Client: An arginine on a strand of my target, a DsrE family protein from Acidiferrobacter thiooxydans, meets both backbone and side chain of my nanobody.

The target is: MPTPTFFRGKVLKAVIEVDSAAPARWNYAVAVLSNIEKAFGKNPRRYRLELVAFGPGIRMLSIWSDAHNRMALTQLAAHGLKIRACHNAMLANHLTRKDIFAFARVVPAGVLEIARKEMQGYVALKP

The starting nanobody is: QVQLQESGGGLVQAGGSLRLSCAASGRTFIIRTMGWFRKAPGKEREFVAAILWSSGSTYYADSVKGRFAFSRDNAKNTVYLQMNSLKPEDTAVYYCVAGFDDDEDSIEEYDYDYWGQGTQVTVSS

Consultant: That is target Arg84, numbering each chain sequentially rather than by an antibody scheme. All structures and binding effects here are computed and would need confirming by experiment.

Client: What happens to affinity with binder Asp113 to Trp?

Consultant: Predicted affinity falls. Asp113, in CDR3, forms a salt bridge with target Arg84, which tryptophan cannot do. That may explain the loss, though the mutant's pose is uncertain. The starting design remains the template, our best so far.

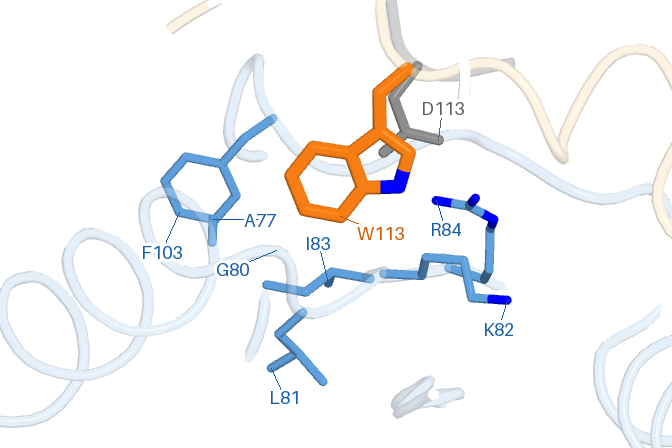
Asp113 to Trp is laid onto the earlier pose, with the old side chain gray, the new one orange, and target residues including Lys82 and Arg84 blue. Throughout, dashed lines are the polar contacts of just the one model drawn; the discussion ignores those that don't recur across predictions.

Client: Your verdict on Ile30 to Leu: tighter, looser or the same?

Consultant: Tighter, as modelled. This CDR1 isoleucine has no lasting contact, whereas leucine rests against target Pro44, His79 and Gly80. Branching farther from the backbone probably fits that surface better. Leu30 joins the template.

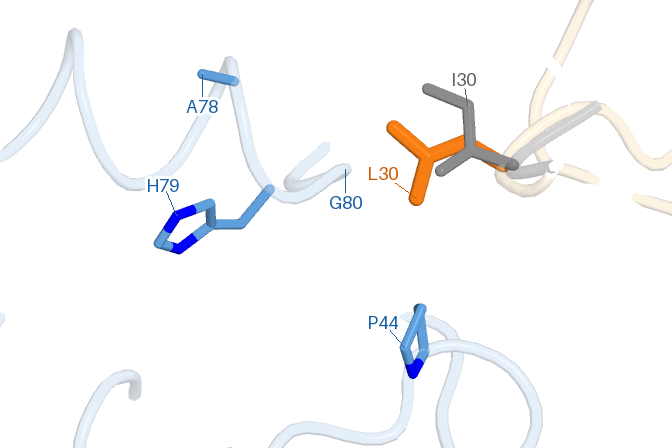
Ile30 to Leu is shown with target Pro44, His79 and Gly80.

Client: Should I prioritize Phe29 to Leu?

Consultant: No particular reason; predicted binding is about unchanged. Both side chains lie against target Pro44, so this CDR1 contact seems not to need a ring. The template keeps Phe29.

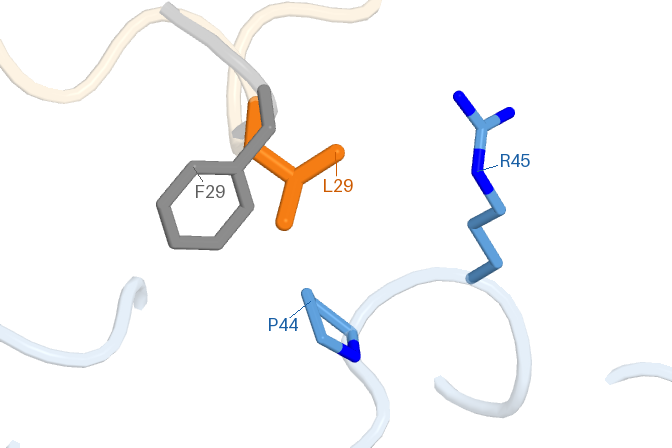
Phe29 to Leu appears beside target Pro44 and Arg45.

Client: Does Asp103 to Tyr do anything to binding?

Consultant: Yes, it is predicted to weaken it greatly. In CDR3, Asp103 pairs with target Lys13 and touches Gln120, while the mutant cannot be placed reliably. Lost charge, added bulk or both could be responsible. Asp103 stays.

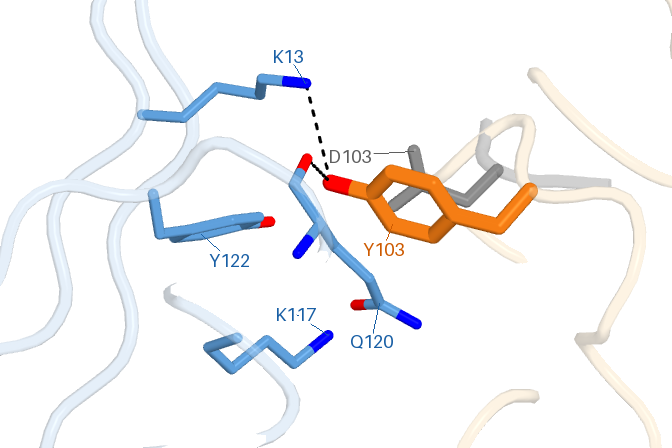
Asp103 to Tyr is shown with target Lys13, Lys117, Gln120 and Tyr122.

Client: How does affinity respond to Tyr110 to Trp?

Consultant: Computed affinity holds steady. Either CDR3 residue hydrogen-bonds through its backbone to target Arg84 and covers Val107 and Pro108. Tryptophan adds packing against Arg84 and a hydrogen bond to target Glu113, but binder Asp111 now lies near that glutamate, and repulsion may cancel the gain. Tyr110 stays.

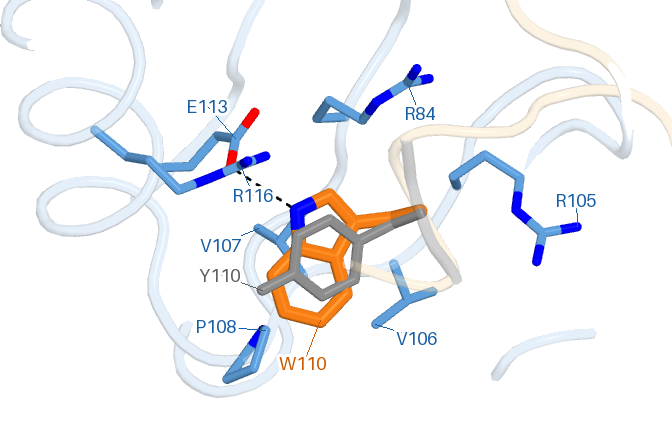
Tyr110 to Trp appears among target Arg84, Val107, Pro108 and Glu113.

Client: Is Asp113 to Ser tighter, looser or the same?

Consultant: Looser, by prediction. The salt bridge to target Arg84 gives way to a glancing contact with Arg105, and CDR1 loses contacts with target Ala78, His79 and Gly80. Since both small and large neutral replacements do worse, the charge probably matters. Asp113 stays.

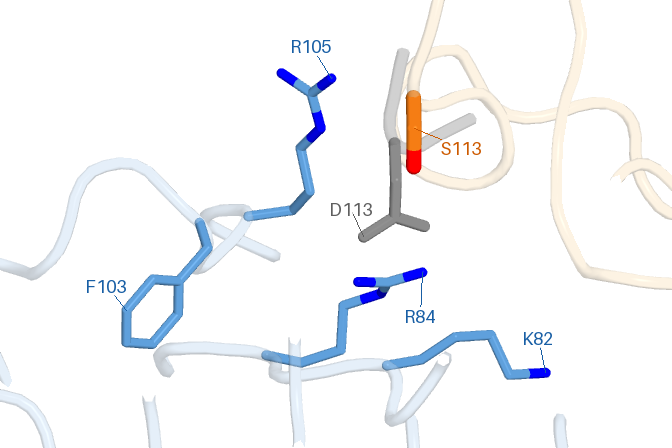
Asp113 to Ser is shown with target Arg84 and Arg105.

Client: Does Asp111 to Ser deserve priority?

Consultant: No; expected binding falls sharply. This CDR3 aspartate bridges to Arg116 and Lys117 on a target helix. Serine cannot balance those charges, a plausible cause, although the mutant has no dependable pose. The template keeps Asp111.

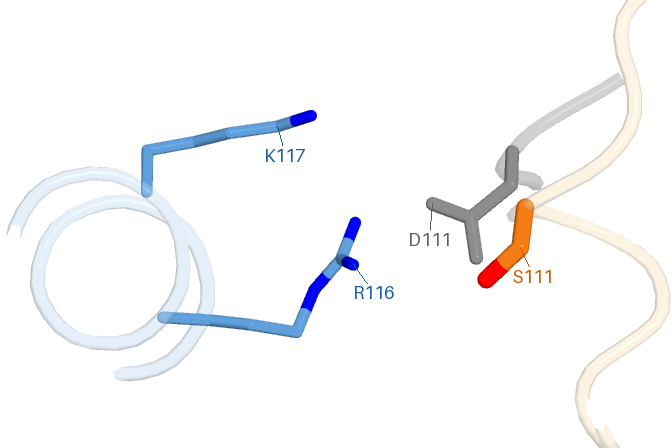
Asp111 to Ser appears beside target Arg116 and Lys117.

Client: Does Ser54 to Asp affect binding at all?

Consultant: Yes, it strengthens modelled binding. Ser54, in CDR2, makes no consistent contact, but aspartate forms a salt bridge with target Arg45. That apparently outweighs having binder Arg32 now close to the same positive charge. Asp54 is carried forward.

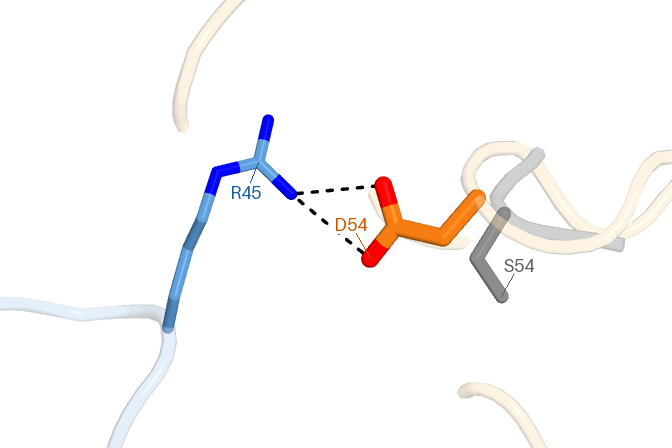
Ser54 to Asp is shown with target Arg45.

Client: What does Arg32 to Leu do to affinity?

Consultant: Predicted affinity drops. Despite the like charges, Arg32 in CDR1 lies against target Arg45 and Arg48, and it hydrogen-bonds to the backbone of Pro44. Leucine holds no stable contact. Binder Phe29 and Leu30 also leave Pro44, while Ile31 and Trp53 pick up contacts, suggesting a less favorable seating of the loops. Arg32 stays.

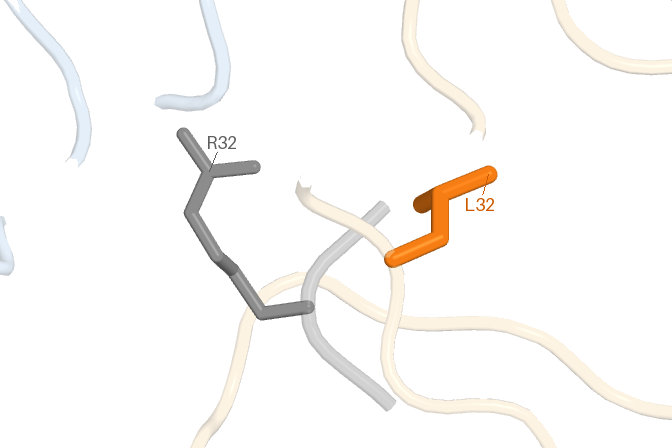
Arg32 to Leu is shown with the old binder laid onto the new pose and no target residue near enough to draw.

Client: And your verdict on Phe29 to Leu in the current template?

Consultant: About the same computed binding. Phenylalanine rests on target Pro44, while leucine only grazes Pro44 and Arg45, so that packing seems to contribute little. The template is unchanged.

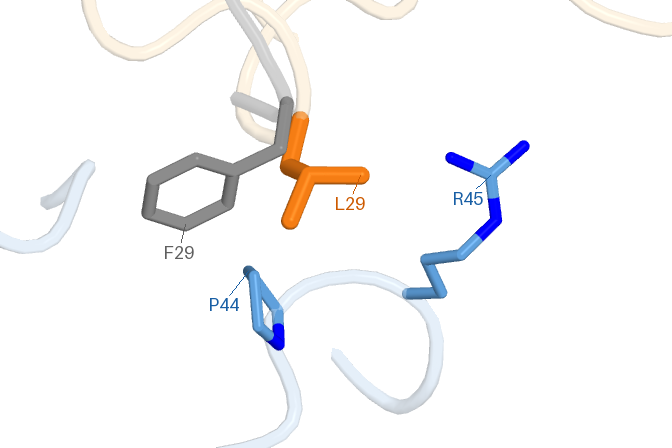
Phe29 to Leu is drawn with target Pro44 and Arg45.

Client: Should Asp103 to Glu move up my list?

Consultant: Not especially; predicted binding stays level. Glutamate preserves the salt bridge to target Lys13 and the contact with Gln120. The position appears to accept a longer acid, though it fares badly with tyrosine. Asp103 remains.

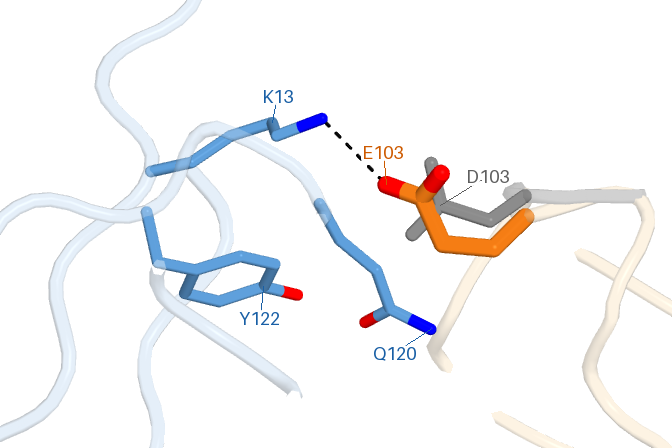
Asp103 to Glu appears with target Lys13, Gln120 and Tyr122.

Client: Does Asp102 to Ser make any difference?

Consultant: Yes, modelled binding is much weaker. Asp102, in CDR3, forms a salt bridge with Arg48 on a target strand, which serine hardly reaches. Contacts elsewhere shift too, with CDR1 losing its hold on target Ala78, Pro44 and Gly80. The charge pair may help position the binder. Asp102 stays.

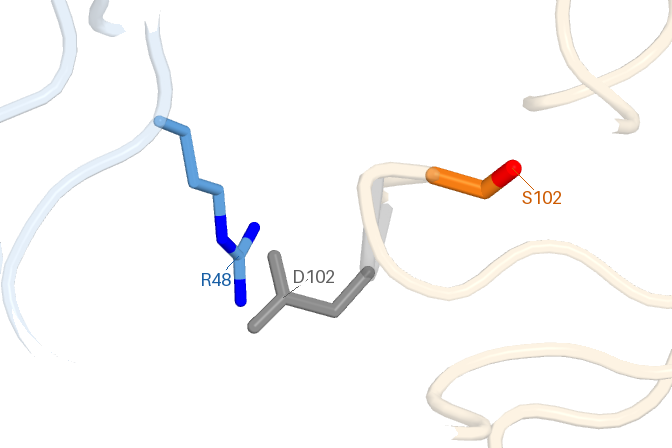
Asp102 to Ser is shown beside target Arg48.

Client: What happens to affinity with Arg32 to Val?

Consultant: It is predicted to hold steady. Valine gives up the hydrogen bond to target Pro44 but still touches Arg48, without charge repulsion. The backbones of binder Phe29 and Ile31 gain hydrogen bonds to target Arg45, while binder Asp101 loses target Lys82. These trades may balance, and keeping contact with Arg48 may distinguish valine from leucine. The template retains Arg32.

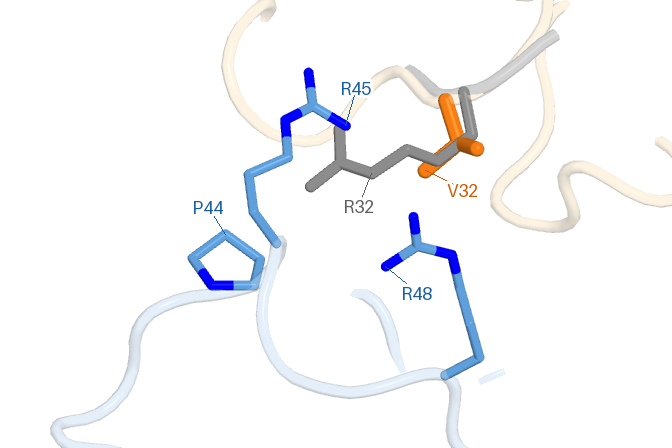
Arg32 to Val appears with target Pro44, Arg45 and Arg48.

Client: Tighter, looser or the same for Asp102 to Gly?

Consultant: Far looser, as computed. Glycine loses the salt bridge and merely brushes target Arg48. Binder Asp103 pairs with that arginine instead, without rescuing the mutant. Together with the serine result, this suggests the acid is needed at position 102 itself, so it stays.

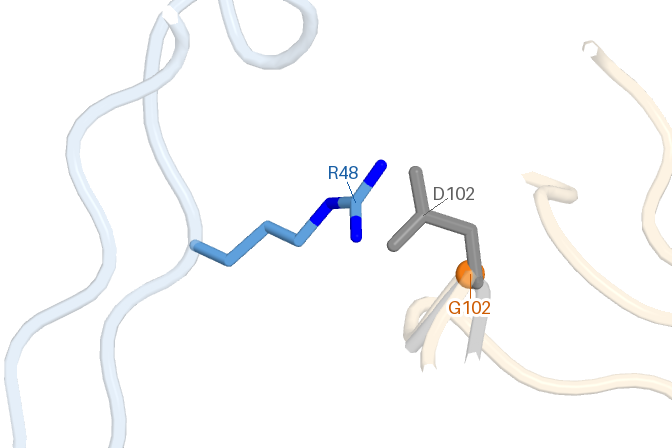
Asp102 to Gly is drawn beside target Arg48.

Client: Should I prioritize Ser106 to Asn?

Consultant: Yes; predicted binding rises. This CDR3 serine has no persistent partner, whereas the longer amide hydrogen-bonds to target Arg116 and Gln120. The backbone of binder Asp113 also gains a bond to target Arg105. These gains seem to outweigh the salt bridges lost from binder Asp101 to target Lys82 and from binder Asp103 to target Lys13. Asn106 enters the template.

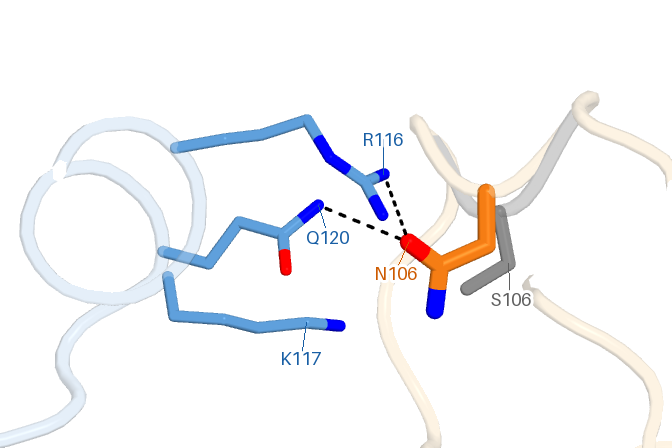
Ser106 to Asn is shown with target Arg116, Lys117 and Gln120.

Client: Do Phe29 to Leu and Phe100 to Asn together do anything?

Consultant: Yes, they strengthen predicted binding. In CDR3, Phe100 lies against target Gly80 and Lys82; asparagine instead hydrogen-bonds to the backbone of Gly80 and, through its own backbone, to Lys82. Leu29 trades packing on target Pro44 for faint contact with Pro44 and Arg45. The leucine alone is neutral in earlier templates, which hints at Asn100, but no mutant isolates that change, so the gain belongs to the pair. Both are kept.

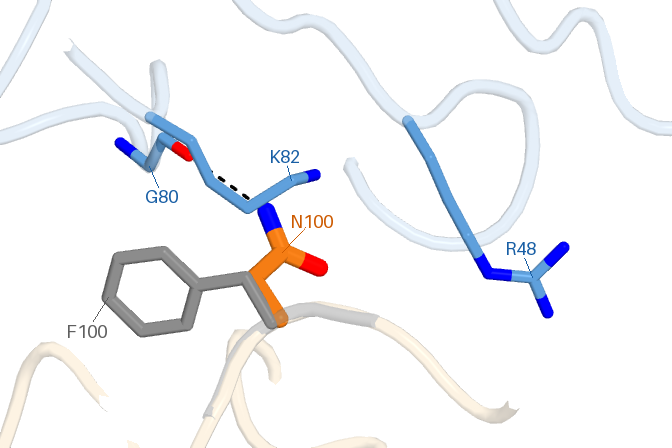
Phe100 to Asn appears with target Arg48, Gly80 and Lys82.

Client: Which design is best overall?

Consultant: The one carrying Leu29, Leu30, Asp54, Asn100 and Asn106. It is predicted to bind far better than the start, with a confidently modelled interface.

Its sequence is: QVQLQESGGGLVQAGGSLRLSCAASGRTLLIRTMGWFRKAPGKEREFVAAILWDSGSTYYADSVKGRFAFSRDNAKNTVYLQMNSLKPEDTAVYYCVAGNDDDEDNIEEYDYDYWGQGTQVTVSS

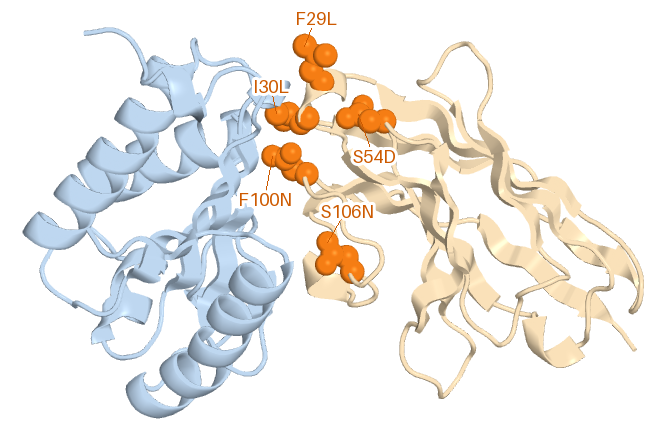
The whole final complex shows the target in pale blue, the binder in pale orange, and side chains that differ from the start as orange spheres.

Client: So what does this target want from a binder?

Consultant: The predictions favor well-placed acids against its basic surface. CDR3 carries most of the interface, with Asp102 facing target Arg48, Asp111 facing Arg116 and Asp113 facing Arg84. Binder Asp54 is favored too, although its bridge to target Arg45 is absent from the final model.

Around those charges, they favor leucine at binder position 30 for packing, and asparagine at 106 for hydrogen bonds, as well as at 100 when paired with Leu29. Position 103 accepts either acid, 110 tyrosine or tryptophan, 29 phenylalanine or leucine, and 32 arginine or valine. They argue against removing the acids at 102, 111 and 113, and against tyrosine at 103 or leucine at 32.